# Side-chain preferences of a nanobody against a MoaD/ThiS family protein

The surface covered by this nanobody spanned helices, strands and loops of a MoaD/ThiS family protein from Pelotomaculum, mixing exposed hydrophobic side chains with charged residues and accessible backbone. All structures were computer models, and every binding outcome was predicted from them rather than measured.

Target sequence: MIVLELYPPLEFKNGERKKCLAGRPEGVSAANLLEEVLQEINSSSGLACRPEDMLLVVDGRAAGGDFKVMDGQTVKIMLMAMGG

Starting nanobody: QVQLVESGGGLVQAGGSLRLSCTASGYTDNIYLMAWYRQAPGKERELVAAINSGGGIQYADSVKGRFTISRDNTKNTVSLQMDSLKPEDTAVYYCNALKYEDFYSPQYDFWGQGTQVTVSS

Predicted complex (target, then binder):
């Protein structure tokens, strides 16, 4: 199992912020996970979030799209707030 | 390829402030994200704050409102202003840089050696 966690204001279509996915022996790229998540979020909420707007944290460490997510890992997805 | 040097750690009393700084040198193009992590004795390293090249920022919940991350892209420096320090903030703080040409390209992590922050009661 791979656990996806969205942080506010992000939500899945059903309004929840956690989802479990089947893992793969070779891993799943963070980019593929994020693209699927963004497709669901953008279609259901009317937001236009892009991958570069996001911070992905895999088991406590920031990761880019090339990171391979393995079974048993948790992926936290957060919108990066504008600063300065 | 990229070297990170932290500074600004030390001993401070609870309620006090410290400012950490980290300067990247070497091949510093395409550094997308700069971040601060910390590791207390007996605990895993945790993300404290991150800032991307476009100025987007995120913090750990435990430090929101007390810590401020900033970045100077011309000097390749990231800073962490730490206010209202608590004993539980005691840790080694590490600078991190994430480098890639684009989101789908191979990515490289670089880490500093760490700087000790100790908050006494």
């Amino acid at each position: 199992m791979i656990v996806l966690e969205l942080y506010p204001p992000l939500e899945f279509k059903n309004g929840e912020r956690k989802k479990c996915l089947a893992g793969r022996p070779e891993g799943v790229s963070a980019a593929n996970l994020l693209e699927e998540v963004l497709q669901e979020i953008n279609s259901s909420s009317g937001l236009a979030c892009r991958p570069e707007d996001m911070l992905l944290v895999v088991d406590g460490r920031a990761a880019g799209g090339d990171f391979k997510v393995m079974d048993g890992q948790t992926v936290k997805i957060m919108l990066m707030a504008m600063g300065g | 390829q990229v070297q990170l040097v932290e500074s600004g750690g030390g001993l401070v009393q609870a309620g006090g402030s410290l400012r950490l700084s980290c300067t990247a040198s070497g091949y510093t193009d395409n550094i997308y994200l700069m971040a601060w992590y910390r590791q207390a004795p007996g605990k895993e390293r945790e993300l404290v704050a991150a800032i991307n090249s476009g100025g987007g920022i995120q913090y750990a919940d435990s430090v929101k409102g007390r810590f401020t991350i900033s970045r100077d892209n011309t000097k390749n420096t990231v800073s962490l202003q730490m206010d209202s320090l608590k004993p539980e903030d005691t840790a080694v703080y590490y600078c991190n840089a994430l480098k890639y040409e684009d989101f789908y390209s191979p990515q490289y992590d670089f880490w500093g050696q760490g700087t000790q922050v100790t908050v006494s009661s």

Numbering is sequential along each chain rather than by an antibody scheme. Initially, the binder's CDR1 and CDR2 gathered around target Met80, framework Tyr37 met target Arg61 and Ala62, and CDR3 reached target Ala31, Leu34 and Glu35. Each candidate was made from, and compared with, the parent sequence, meaning the best design up to that point. All mutations were in the binder.

## 1. Y32W

Y32W, in CDR1, was predicted to strengthen binding. Tyr32 had hydrogen-bonded to the backbone of target Glu52, whereas Trp32 lay against target Met80, and binder Leu33 gained contact with target Leu55. The broad indole ring plausibly covered this hydrophobic patch better. Trp32 entered the parent sequence.

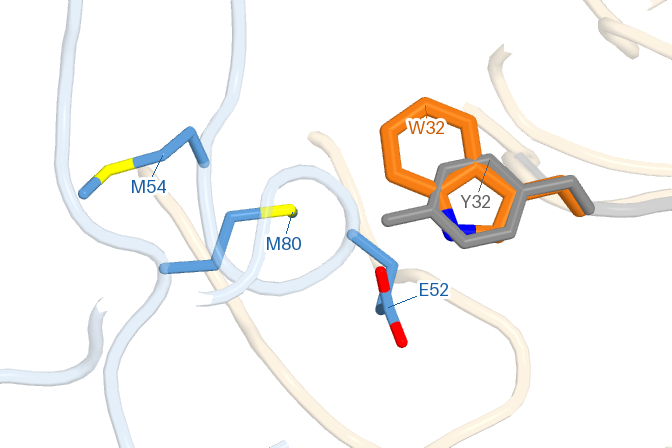
Y32W near target Glu52, Met54 and Met80, with the old side chain gray, the new one orange and target residues blue. Each close-up shows one of several predicted models, with close polar atoms joined by dashes; a bond that most other predictions lack is treated as absent in the text.

## 2. L33P

The predicted effect of L33P, also in CDR1, was strongly negative. Leu33 had rested on target Leu55 and Met80, but the proline candidate could not be placed reliably on the target. Proline has less reach and constrains the backbone, either of which could have disturbed this contact. Leu33 was kept.

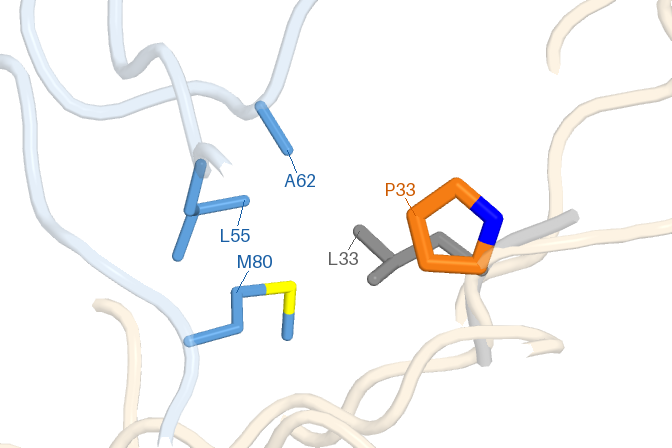
L33P laid onto the parent's pose, with target Leu55, Ala62 and Met80.

## 3. N52R

With N52R in CDR2, the nanobody was predicted to bind much more weakly. Arg52 preserved the asparagine's contact with target Met80, and also lay along target Glu52 and hydrogen-bonded to its backbone. However, binder Trp32 lost target Met80 and binder Leu33 lost target Leu55. The long arginine may have crowded its hydrophobic neighbors, and it was discarded.

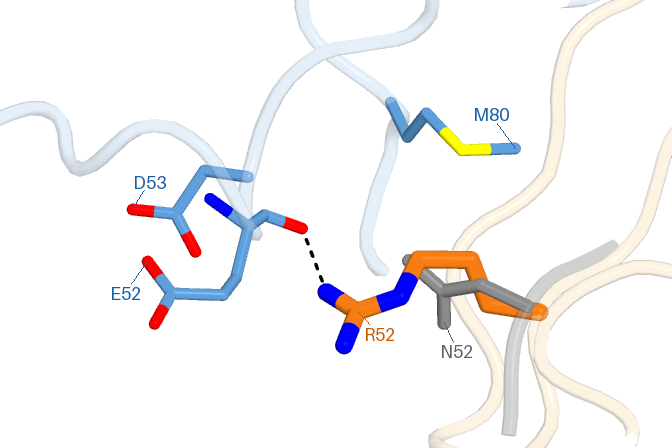
N52R beside target Glu52, Asp53 and Met80.

## 4. L33P and I57L

Pairing L33P in CDR1 with I57L in CDR2 was computed to be highly unfavorable. Leu57 kept the backbone hydrogen bond to target Ala81 and reached target Gly84, but Pro33 made no consistent contact. Binder Trp32, Gln58 and Leu98 lost target Met80, Leu55 and Ala63, respectively, despite new framework contacts with target Gly60 and Met78. Proline, already damaging alone, was the likelier cause. Neither mutation was retained.

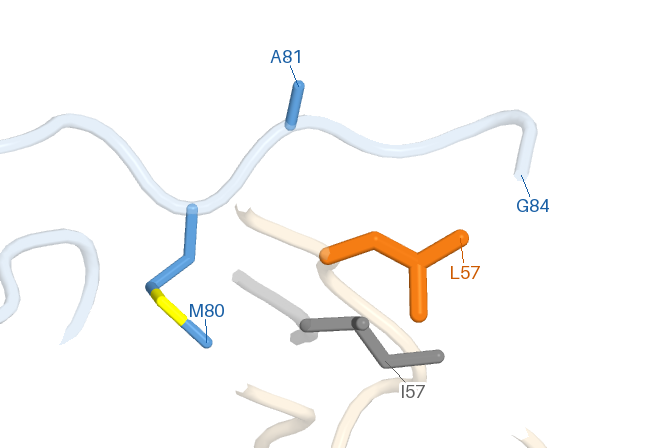
I57L with target Met80, Ala81 and Gly84.

## 5. G56K and F103H

Predicted binding fell sharply with G56K in CDR2 and F103H in CDR3. Gly56 had only grazed target Met80 and Ala81, while Phe103 had nestled among target Ala31, Leu34, Pro51, Leu56, Gly64 and Gly65. No dependable binding geometry emerged. The more polar histidine may have suited that pocket poorly, though lysine could also have contributed. Both were dropped.

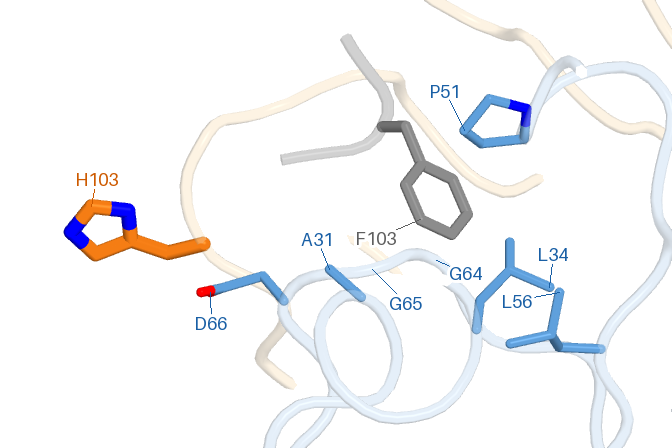
F103H superimposed on the parent's pose, among target Ala31, Leu34, Pro51 and Gly65.

## 6. A50L

A50L, in CDR2, was predicted to weaken binding greatly. Ala50 had sat at the margin of target Leu55 and Met80, and with leucine the nanobody's placement became uncertain. Although these neighbors were hydrophobic, there may have been no room for a larger side chain. The parent sequence stood.

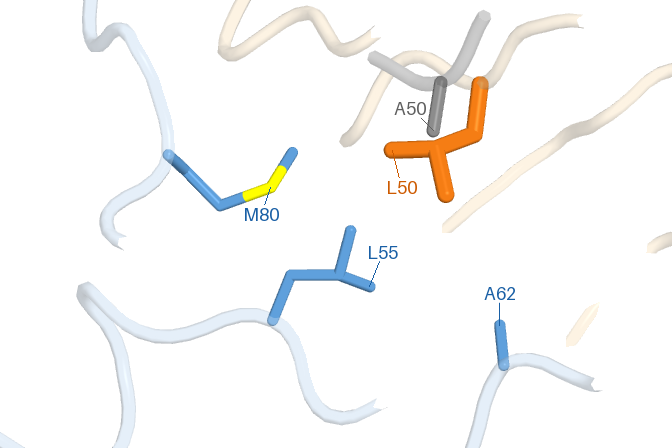
A50L near target Leu55, Ala62 and Met80.

## 7. I51T and S105N

The combination of I51T in CDR2 and S105N in CDR3 had a large negative predicted effect. Ile51 had only brushed target Met80, as Ser105 had target Asp66, yet the candidate yielded no trustworthy complex. Such slight contacts did not explain the result, and both mutations were set aside.

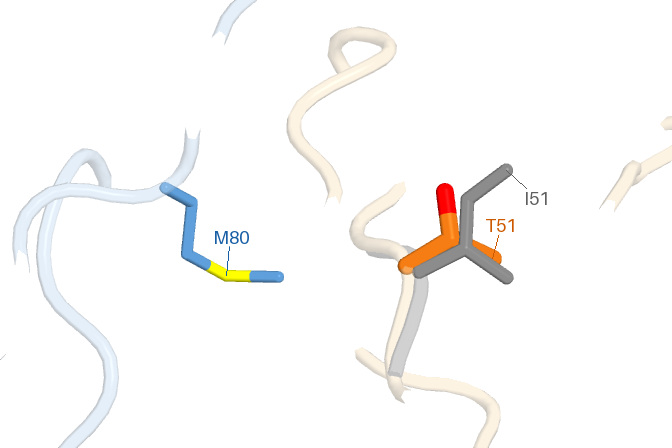
I51T with target Met80.

## 8. P106D

For P106D, in CDR3, predicted binding was greatly reduced. Pro106 had lain at the edge of target Asp66, and the aspartate candidate had no well-defined position on the target. Repulsion between the carboxylates was one possible reason, and loss of proline's hold on the loop shape was another. Pro106 remained.

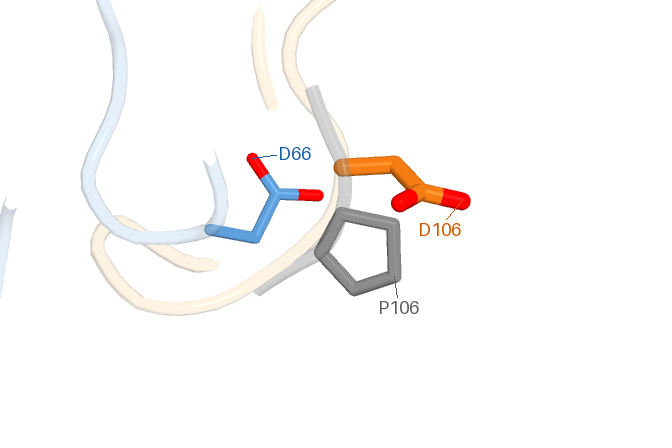
P106D beside target Asp66.

## 9. Q58G and F103L

The candidate carrying Q58G in CDR2 and F103L in CDR3 was predicted to bind far more weakly. Gln58 had covered target Leu55 and Met78 and hydrogen-bonded to the backbone of target Leu79, whereas glycine merely skimmed the surface. Leu103 kept target Ala31, Pro51 and Gly65 but lost Leu34, Leu56 and Gly64. Both smaller residues thus gave up contacts, so the cost could not be assigned to one. Neither was adopted.

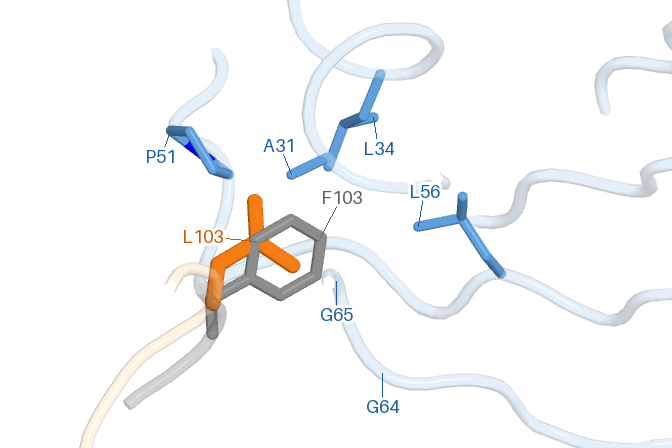
F103L among target Ala31, Leu34, Pro51, Leu56 and Gly65.

## 10. G56Q and Y104L

G56Q in CDR2 with Y104L in CDR3 was computed to be very unfavorable. Gly56 had been close to target Met80 and Ala81, and Tyr104 had leaned on target Ala31, but the candidate could not be positioned with confidence. Glutamine may have strained a turn suited to glycine, or leucine may have matched the polar surroundings near target Glu35 poorly. The parent sequence was unchanged.

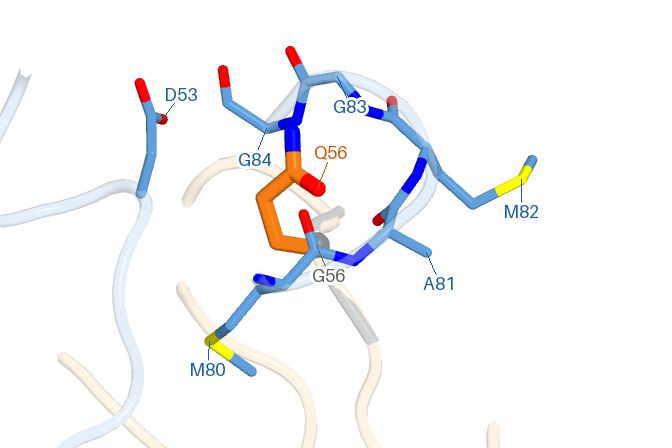
G56Q overlaid on the parent's pose, near target Met80, Ala81 and Met82.

## 11. G54S and Q107A

Predicted binding improved with G54S in CDR2 and Q107A in CDR3. Ser54 lightly touched target Arg50 and Met82, where glycine had made no lasting contact. Gln107 had met target Ala63 and hydrogen-bonded to the Gly64 backbone; Ala107 instead bonded through its own backbone to target Asp66. Binder Tyr104 gained packing against target Glu35, while other CDR3 contacts with target Ala63 and Gly64 disappeared. The loop may have settled more comfortably, although neither mutation was tested alone. Both joined the parent sequence.

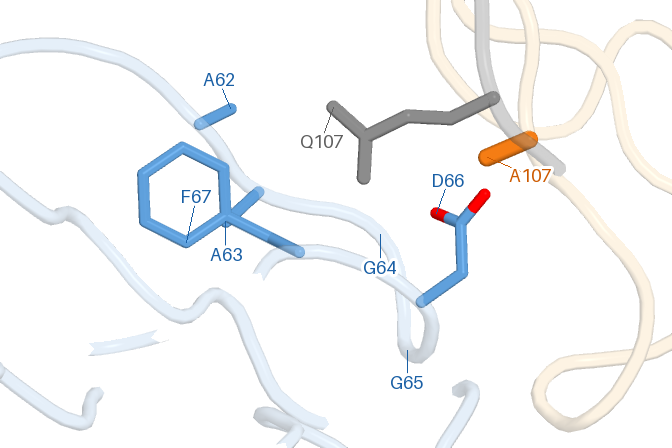
Q107A alongside target Ala63, Gly64, Gly65 and Asp66.

## 12. Y104R and D109W

Together, the CDR3 mutations Y104R and D109W were predicted to weaken binding severely. Tyr104 had contacted target Ala31 and hydrogen-bonded to target Glu35, and Asp109 had formed a salt bridge with target Arg61. Modeling gave no credible arrangement for the candidate. Tryptophan could not supply that charge pairing, a plausible but unisolated cause. This pair was not carried forward.

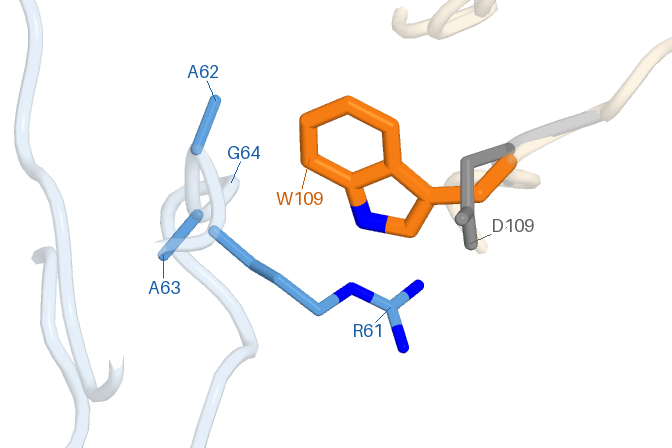
D109W placed on the parent's pose, with target Arg61, Ala62, Ala63 and Gly64.

## 13. I57Y and F103R

I57Y in CDR2 and F103R in CDR3 together reduced predicted binding. Tyr57 maintained the backbone bond to target Ala81 and added packing against Ala81 and Met82. Arg103 formed a salt bridge with target Glu35 and still touched Ala31, but lost the phenylalanine's contacts with target Leu34, Pro51 and Gly65. The gains apparently did not repay vacating the pocket, and the parent sequence was retained.

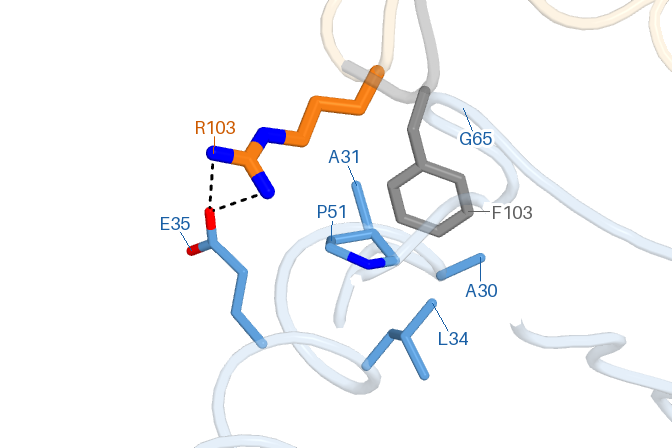
F103R with target Ala31, Leu34, Glu35 and Pro51.

## 14. I57V and Y104R

With I57V in CDR2 and Y104R in CDR3, the nanobody was predicted to bind more tightly. Val57 preserved the backbone bond to target Ala81. Arg104 stayed against target Ala31, replaced the tyrosine's hydrogen bond to target Glu35 with a salt bridge, and hydrogen-bonded to target Asn32. Charge complementarity was a plausible explanation, though valine may have contributed. The result also pointed to D109W as the likelier liability in candidate 12. Val57 and Arg104 passed into the parent sequence.

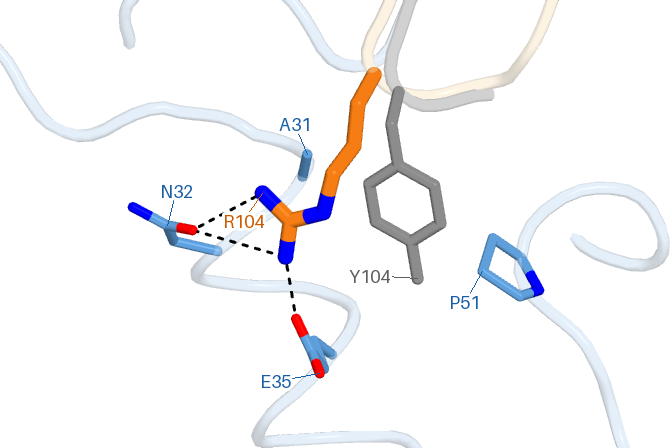
Y104R beside target Ala31, Asn32 and Glu35.

## 15. L98Y and F103L

The predicted effect of L98Y with F103L, both in CDR3, was markedly negative. Tyr98 hydrogen-bonded to the backbone of target Gly64, which Leu98 had scarcely reached. Leu103, however, retained only target Pro51, losing Ala31, Leu34 and the backbone bond to Gly65. Binder Arg104 also left target Ala31. A poorly filled pocket may have outweighed the new bond, and both mutations were rejected.

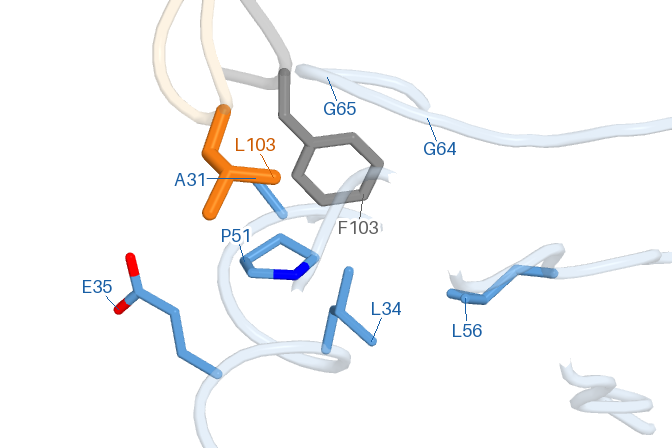
F103L with target Ala31, Leu34, Pro51 and Gly65.

## 16. G56N and F103L

Combining G56N in CDR2 with F103L in CDR3 was computed to be strongly unfavorable. Asn56 sat more closely against target Met80 and Ala81 than glycine had. Leu103 held target Ala31, Leu34 and Pro51 but lost Gly65, including the backbone bond. Binder Trp32 also lost a hydrogen bond to target Glu52, seen in the parent's model. New contacts with target Gly83 and Arg61 seemingly did not compensate, and neither mutation was kept.

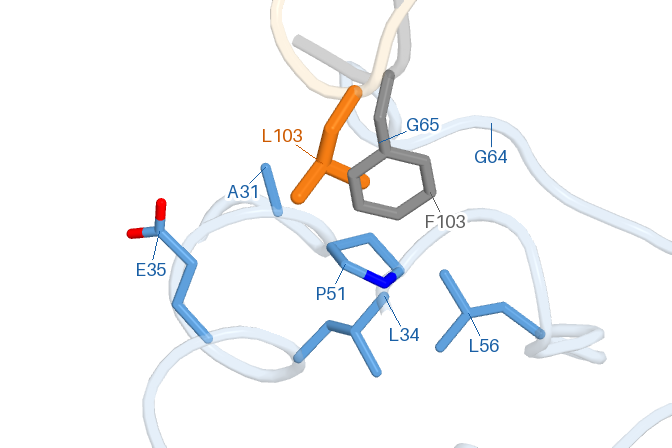
F103L amid target Ala31, Leu34, Pro51, Leu56 and Gly65.

## What the predictions favored

Candidate 14, carrying Y32W, G54S, I57V, Y104R and Q107A, was the best overall. It was predicted to bind far more tightly than the starting nanobody, with moderate confidence in the modeled interface.

Final nanobody: QVQLVESGGGLVQAGGSLRLSCTASGYTDNIWLMAWYRQAPGKERELVAAINSSGGVQYADSVKGRFTISRDNTKNTVSLQMDSLKPEDTAVYYCNALKYEDFRSPAYDFWGQGTQVTVSS

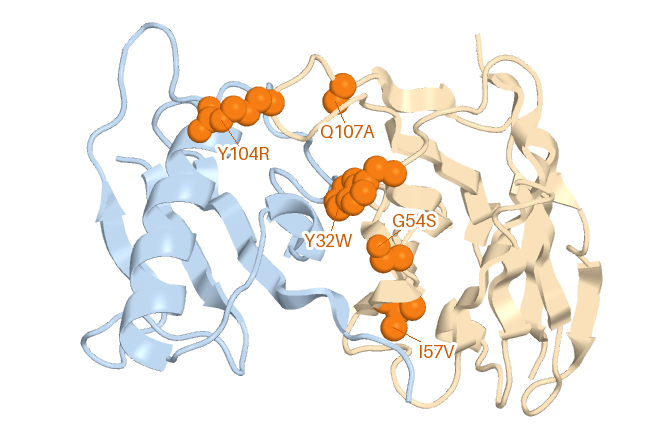
The final complex, with the target pale blue, the binder pale orange and side chains differing from the start as orange spheres.

Around target Leu55, Met78 and Met80, the predictions favored hydrophobic cover from binder Trp32 and Leu33, supported by compact Asn52 and by Gln58, which also bonded to the target backbone. Binder position 57 held target Ala81 through its main chain with every side chain tried. Framework Tyr37 remained against target Arg61 but was never varied.

In CDR3, the predictions favored aromatic Phe103 in the pocket of target Ala31, Leu34, Pro51 and Gly65, positively charged Arg104 beside target Asn32 and Glu35, and small Ala107 near target Asp66, although each preference rested on paired mutations.

The clearest changes to avoid were proline at binder position 33, bulkier residues such as Leu50 and Arg52, and aspartate at 106. Replacing binder Gly56, Gln58, Phe103 or Asp109 also accompanied weaker predicted binding, always alongside another mutation. Added contacts generally did not help when existing hydrophobic packing was lost.